Researcher: The starting design is a nanobody against a DUF1579 domain-containing protein from Micromonosporaceae.

The target sequence is MIERLEPLVGRWRSSGRTVDGMQIAGTDAYEWFPGRGFLVHHVDVRMGEDRVRAIELIGDPDPTDGGRLRMRAFDGQGWYGEMRASVDEAGVWTFAGDTMRATLTIDPDGKTMAAKWKRSTDGATWVDWMDMEFAREA

The nanobody sequence is QVQLQESGGGLVQPGGSLRLSCAASGDISVYKRLGWYRQSPGKQRELVATIDSDGRTDHVYSVKGRFTISRENAKNAWYLQMNSLKPEDTGVYYCHARLAVYLYSWGQGTQVTVSS

Folding the sequences together gives this model.
Amino acid sequence: MIERLEPLVGRWRSSGRTVDGMQIAGTDAYEWFPGRGFLVHHVDVRMGEDRVRAIELIGDPDPTDGGRLRMRAFDGQGWYGEMRASVDEAGVWTFAGDTMRATLTIDPDGKTMAAKWKRSTDGATWVDWMDMEFAREA
Amino acid sequence: QVQLQESGGGLVQPGGSLRLSCAASGDISVYKRLGWYRQSPGKQRELVATIDSDGRTDHVYSVKGRFTISRENAKNAWYLQMNSLKPEDTGVYYCHARLAVYLYSWGQGTQVTVSS
Repeated sequence: MIERLEPLVGRWRSSGRTVDGMQIAGTDAYEWFPGRGFLVHHVDVRMGEDRVRAIELIGDPDPTDGGRLRMRAFDGQGWYGEMRASVDEAGVWTFAGDTMRATLTIDPDGKTMAAKWKRSTDGATWVDWMDMEFAREA
Repeated sequence: QVQLQESGGGLVQPGGSLRLSCAASGDISVYKRLGWYRQSPGKQRELVATIDSDGRTDHVYSVKGRFTISRENAKNAWYLQMNSLKPEDTGVYYCHARLAVYLYSWGQGTQVTVSS
């Protein structure tokens, strides 16, 4: 499953909008950590006036959880969080955590991708949160 | 996404007191952490105090014993009581509400100036 992350590698121009109309723009970059045991995801976007920076490590498949990859994210305010990542036969990624979930699709030519995010405060009711689009720069 | 609005800032003499309020547009009881941050000219925004969903508080060392964070879920609000103010407490104060790594909100900021 970790090898299926390869299409993400590179630098992406990111754009999107929350359901409340807040604009999101910036960059998302993915690179293998030496040894290829983790993909490193660098988030540097602006959500409205707020600059959001985070680093995320993706890897460490959990054999007790269907082999889903662990996603561990750290932001600039000292908060961290975890999600799980899986990919289906069609190449659609699912990211799932207690308060956030998404699907990510990558165009067959590898030049664009899109994510649809939902959020939850109680783990039972999920509402649309934001839609993101990504264009490869490198 | 909750909208946050600070109030209660202003000009105060050294040794004085101010009480900042943050009013939220929605239910604050769902957030794992509520907080106050401040930013002095030319510096990065820094944490001042937090209060979690269990009511546990944490204050940075420079304000311990002088500032107190509190919350009032029924009013969707939380507060920073600032006593024994010093000139180094001058800055823009922001409230902050956090649910998860990417799920948080900032207020607009309120100016606090401690000067003779």

How does it sit?

Modeller: All the structures and effects here are computed rather than measured, with each mutation judged by how a predicted interface scores. Numbering runs sequentially along each chain, without an antibody scheme.

CDR3 makes most of the contacts, largely with the target's strands. Its Arg98 forms a salt bridge with target Asp75, hydrogen-bonds to Gln77 and rests on Trp79. Binder Leu99 lies against target Thr99 and Thr121, and Val101 against Trp79 and Tyr80. Binder Tyr102 covers target Val52, Ala54, Met100 and Trp129, while Leu103 meets Thr99, Met100, Arg119 and Trp129. The binder's Tyr104 and framework Trp106 both hydrogen-bond to target Asp50. From CDR1, Val30 touches target Thr121, and Lys32 and Arg33 lean on Trp79.

Researcher: What happens with Leu99 to Ile and Tyr104 to Phe together?

Modeller: They give a predicted loss, so the starting design remains the parent sequence, the best so far. The variant has no reliable pose. Phe lacks the hydroxyl that Tyr104 can offer target Asp50, and Ile branches closer to the backbone than Leu, which may fit the target's threonines less well. Either could be responsible.

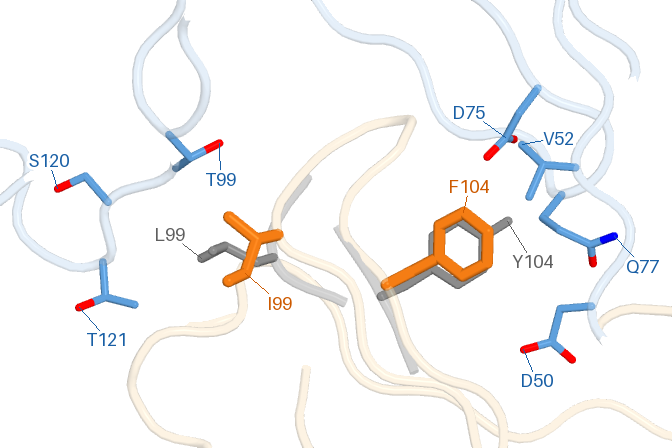
Leu99 to Ile and Tyr104 to Phe near target Asp50, Thr99 and Thr121, with old side chains gray, new ones orange and target residues blue. Only one of the repeated predictions is pictured each time, with dashes for its possible hydrogen bonds; the text counts only contacts that most of the models share.

Researcher: And Leu103 to Asp?

Modeller: This is predicted to strengthen binding, and it enters the parent sequence. Asp gives up Leu's packing on target Thr99 and Met100, keeps Trp129, and forms a salt bridge with Arg119. Binder Val101 also loses target Tyr80, and Tyr102 loses Trp129. Pairing the arginine with an opposite charge plausibly makes up for the reduced packing.

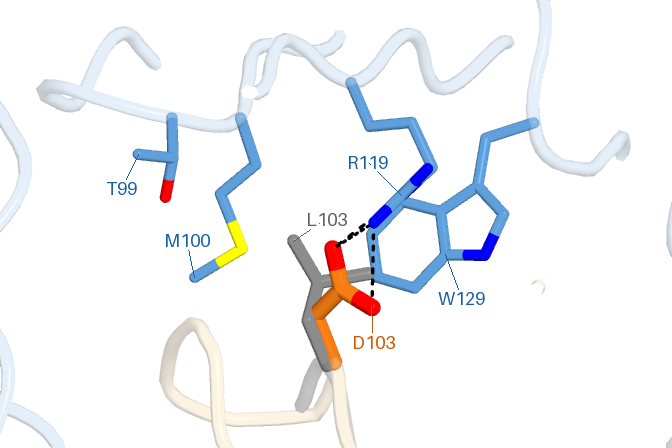
Leu103 to Asp with target Thr99, Met100, Arg119 and Trp129.

Researcher: What does Leu99 to Pro do?

Modeller: It brings a large predicted loss and is discarded. Leu packs against target Thr99 in the parent sequence, but the Pro variant cannot be placed with confidence. Proline removes a backbone NH and restricts the backbone's angles, so it may distort the CDR3 loop.

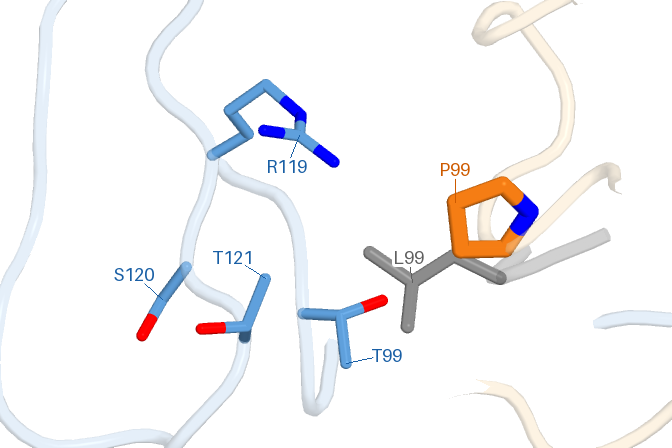
Leu99 to Pro, laid onto the earlier design's pose, near target Thr99 and Thr121.

Researcher: How about Val30 to Thr with Tyr102 to Trp?

Modeller: The pair is far inferior by the score, and neither mutation is kept. In the parent sequence, Val30 touches target Thr121, while Tyr102 sits among Val43, Val52, Ala54 and Met100 and hydrogen-bonds to Glu56. The variant's position is uncertain. Trp may be too bulky for that site and lacks the hydroxyl, although Thr30 could share the blame.

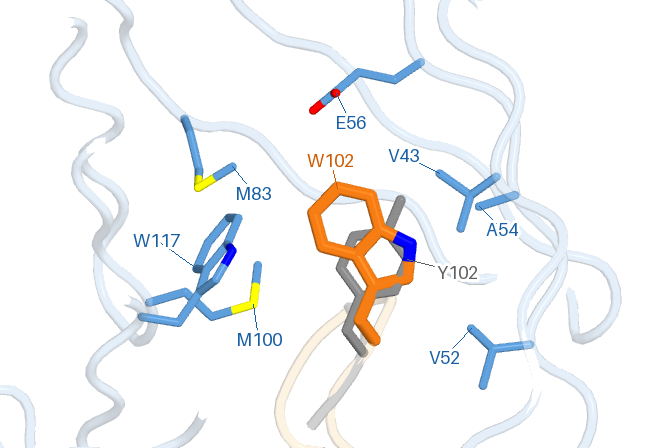
Tyr102 to Trp among target Val43, Val52, Ala54, Glu56 and Met100.

Researcher: What about Tyr104 to Asp?

Modeller: Predicted binding is much weaker, so Tyr stays. No trustworthy pose emerges. Tyr donates a hydrogen bond to target Asp50, whereas Asp is shorter, normally cannot donate one, and would probably repel that carboxylate.

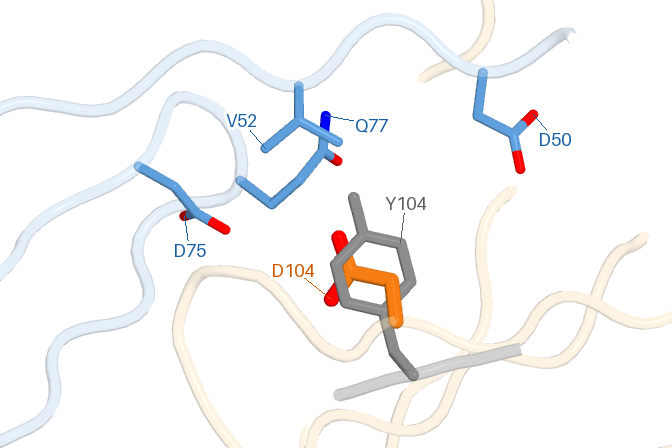
Tyr104 to Asp near target Asp50 and Val52.

Researcher: How does Tyr102 to Leu compare?

Modeller: It is predicted to weaken binding and is set aside. Leu keeps target Ala54 and picks up Asp75, partly through a backbone hydrogen bond, and binder Val101 now touches Asp75 too. However, the contacts with target Val43, Val52 and Met100 disappear, along with the hydrogen bond to Glu56. The site seems to suit a ring with a polar tip better than a smaller aliphatic group.

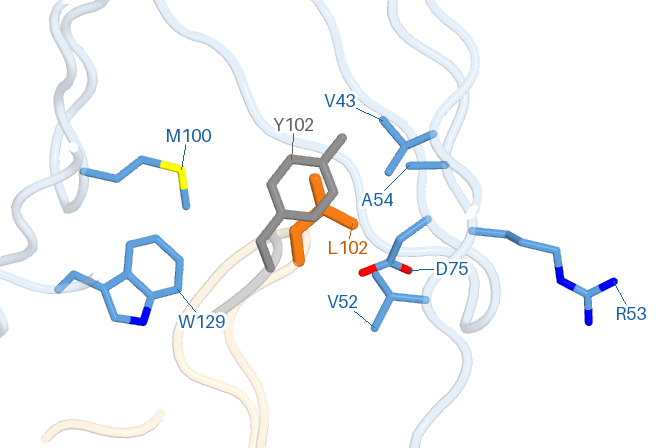
Tyr102 to Leu with target Val43, Val52, Ala54, Asp75 and Met100.

Researcher: Suppose we combine Arg33 to Lys with Asp103 to Leu.

Modeller: The prediction is essentially level, and the parent sequence stands. Lys33 rests on target Trp79 as Arg does. Leu103 trades the salt bridge with target Arg119 for broader packing that again includes Thr99 and Met100, and binder Val101 recovers Tyr80. Since this reverses an earlier gain, either Lys33 compensates or Asp's advantage is modest. The contacts don't settle which.

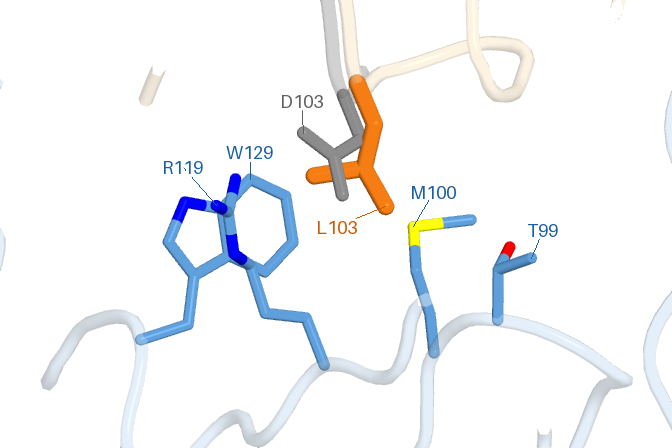
Asp103 to Leu with target Thr99, Met100, Arg119 and Trp129.

Researcher: What is the effect of Arg98 to Leu?

Modeller: The variant is inferior by the score, so it is dropped. Leu still lies on target Trp79 but cannot make Arg's salt bridge to Asp75 or its hydrogen bond to Gln77. Binder Trp106 also loses its hydrogen bond to target Asp50, though Val101 and Tyr104 gain packing on Tyr80 and Asp50, respectively. A wholly nonpolar side chain may be a poor match for these polar surroundings.

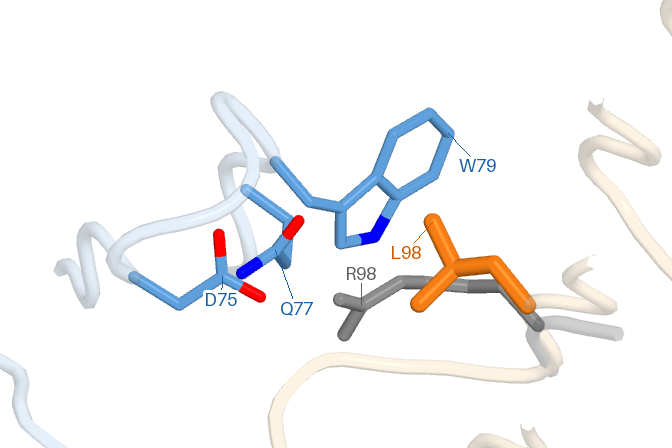
Arg98 to Leu with target Asp75, Gln77 and Trp79.

Researcher: And Arg33 to Gln together with Val101 to Ile?

Modeller: Here there is a predicted gain, and both mutations are carried forward. Gln33 keeps the contact with target Trp79. Where Val101 meets target Ala73, Trp79 and Gly81, Ile spreads over Ala73, Phe74, Asp75, Trp79 and Tyr80, and binder Tyr104 adds packing on Asp50. The extra carbon may fill the space better, but this step cannot separate it from Gln33. The gain comes despite binder Arg98 losing its bonds to target Asp75 and Gln77, and binder Tyr37 losing touch with Gln77.

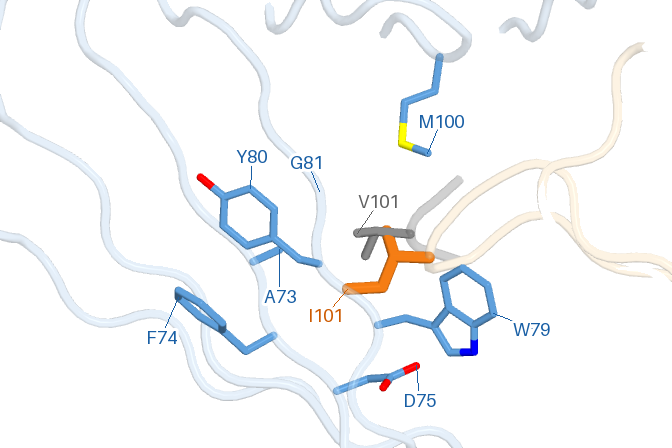
Val101 to Ile with target Ala73, Phe74, Asp75, Trp79 and Tyr80.

Researcher: What does Tyr104 to Met give?

Modeller: A large predicted loss, leaving Tyr in place. There is no dependable pose to inspect. Met is long enough to offer some packing, but it cannot donate a side-chain hydrogen bond to target Asp50. All the replacements so far lack Tyr's hydroxyl, which suggests that bond matters, though the ring may count too.

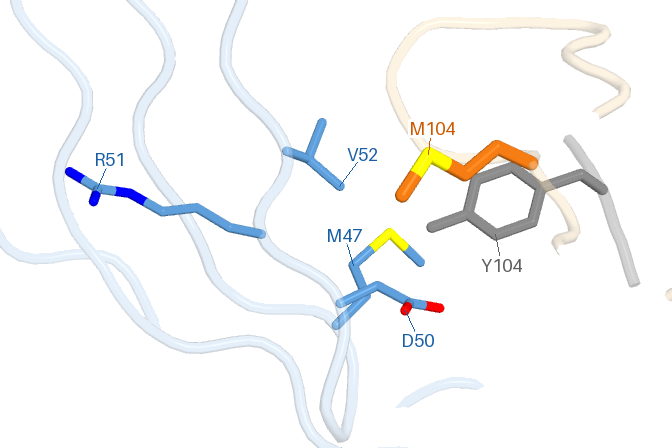
Tyr104 to Met near target Met47, Asp50 and Val52.

Researcher: How do Arg98 to Lys and Asp103 to Asn fare?

Modeller: Predicted binding is weaker, and neither is adopted. Lys98 keeps target Trp79 and restores a salt bridge to Asp75. Asn103 hydrogen-bonds to target Arg119 and the Thr99 backbone and touches Met100, but loses the charge pairing and the Trp129 contact. Binder Val30 leaves target Thr121, while Tyr102 and Trp106 gain packing on Glu56 and Asp50, respectively. Neutralizing position 103 may be the cost, but neither mutation is isolated. A bridge to Asp75 evidently does not guarantee a gain.

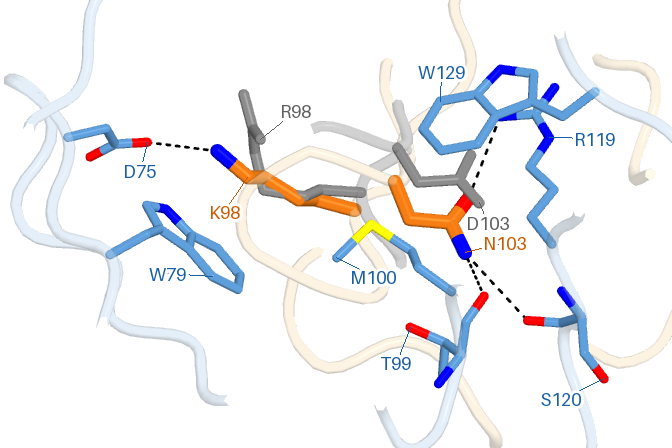
Arg98 to Lys and Asp103 to Asn with target Asp75, Trp79, Thr99 and Arg119.

Researcher: What about Lys32 to Arg with Leu99 to Val?

Modeller: The combination is predicted to weaken binding, so the parent sequence is unchanged. Arg32 still touches target Trp79, and Val99 still touches Thr99. The only listed contact to go is the packing of binder Asp103 on target Arg119. The shorter, branched Val might shift CDR3, but the contacts explain little here.

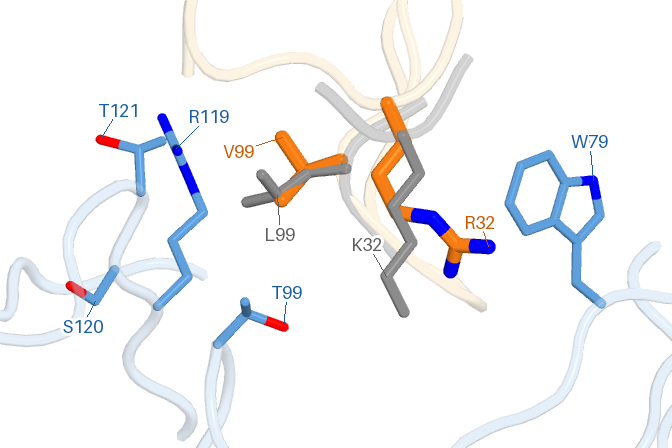
Lys32 to Arg and Leu99 to Val with target Trp79, Thr99 and Arg119.

Researcher: And Val30 to Leu plus Ile101 to Leu?

Modeller: That variant is far inferior by the score and is not retained. Its pose is too uncertain to show what becomes of Val30's contact with target Thr121 or Ile101's packing around Phe74 and Trp79. Both mutations keep hydrophobic character, which points toward size or shape at one or both positions.

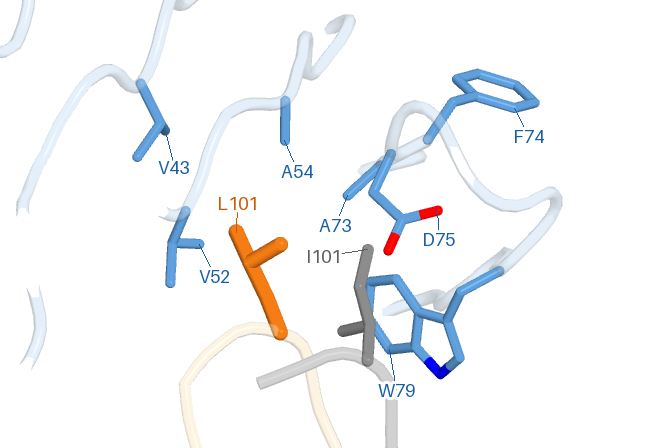
Ile101 to Leu near target Ala73, Phe74, Asp75 and Trp79.

Researcher: What does Ile101 to Leu do alone?

Modeller: It also produces a large predicted loss, so Ile stays. Again no convincing pose appears, and this mutation is enough to account for the previous step's result. Leu is the same size as Ile but branches one carbon farther out. Val and Ile both branch next to the backbone, and that shape may suit the loop or the target surface around Ala73 and Trp79.

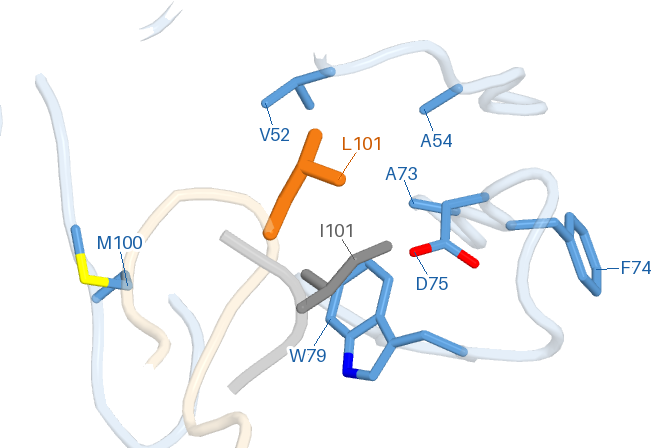
Ile101 to Leu with target Ala73, Phe74, Asp75 and Trp79.

Researcher: How about Val30 to Ser with Arg98 to Gln?

Modeller: The pair is superior by the score, and both join the parent sequence. Ser30 replaces Val's packing on target Thr121 with a hydrogen bond to that residue's backbone. Gln98 keeps Arg's packing on target Trp79 and adds a hydrogen bond to it. Binder Tyr31 also gains a hydrogen bond to target Arg119. Arg98 has no salt bridge left to lose at this stage, so a neutral polar group may cost little. The credit cannot be divided between the mutations.

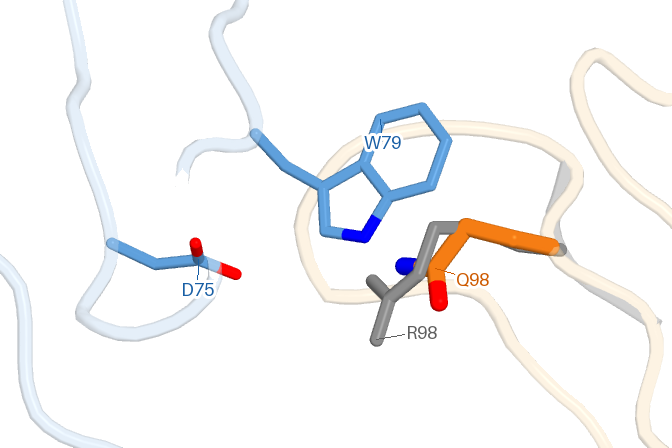
Arg98 to Gln with target Asp75 and Trp79.

Researcher: Which design is best overall?

Modeller: The one carrying Val30 to Ser, Arg33 to Gln, Arg98 to Gln, Val101 to Ile and Leu103 to Asp. Its predicted binding is much stronger than the starting design's, although the modelled interface is only moderately confident.

Its sequence is QVQLQESGGGLVQPGGSLRLSCAASGDISSYKQLGWYRQSPGKQRELVATIDSDGRTDHVYSVKGRFTISRENAKNAWYLQMNSLKPEDTGVYYCHAQLAIYDYSWGQGTQVTVSS

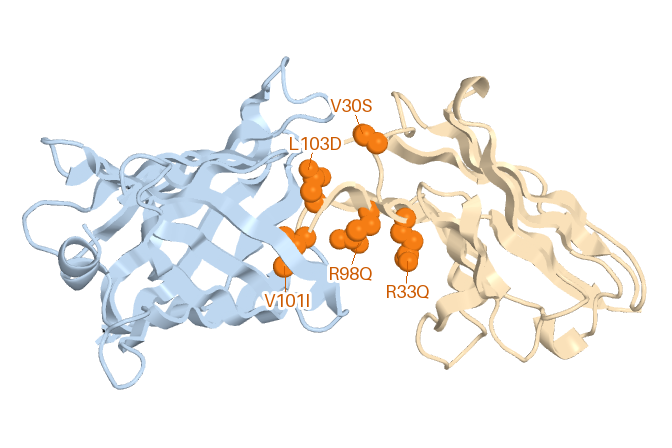
The whole final complex, with the target pale blue, the binder pale orange and side chains that differ from the start as orange spheres.

Researcher: So what does this target want from a binder?

Modeller: The predictions favor a closely fitted CDR3. They favor Ile at binder position 101 against the target's Ala73, Phe74, Trp79 and Tyr80, and Tyr at 102, covering Val52 and Ala54 while bonding to Glu56. Tyr at 104 supplies a hydrogen bond to target Asp50, supported by framework Trp106. Asp at 103 pairs with target Arg119, though Leu scores about as well when accompanied by Lys33. Leu remains the choice at 99, beside the target's loop threonines.

Around target Trp79, the favored design has Lys32, Gln33 and Gln98, with no need for a salt bridge to Asp75, and its Ser30 bonds to the backbone of target Thr121. The serine and both glutamines are supported only by paired mutations.

The predictions argue most strongly against Pro at 99, Leu at 101, and Asp or Met at 104, and also against Leu at 98 or 102. Ile or Val at 99, Trp at 102 and Phe at 104 are suspect, but each appears only alongside another mutation.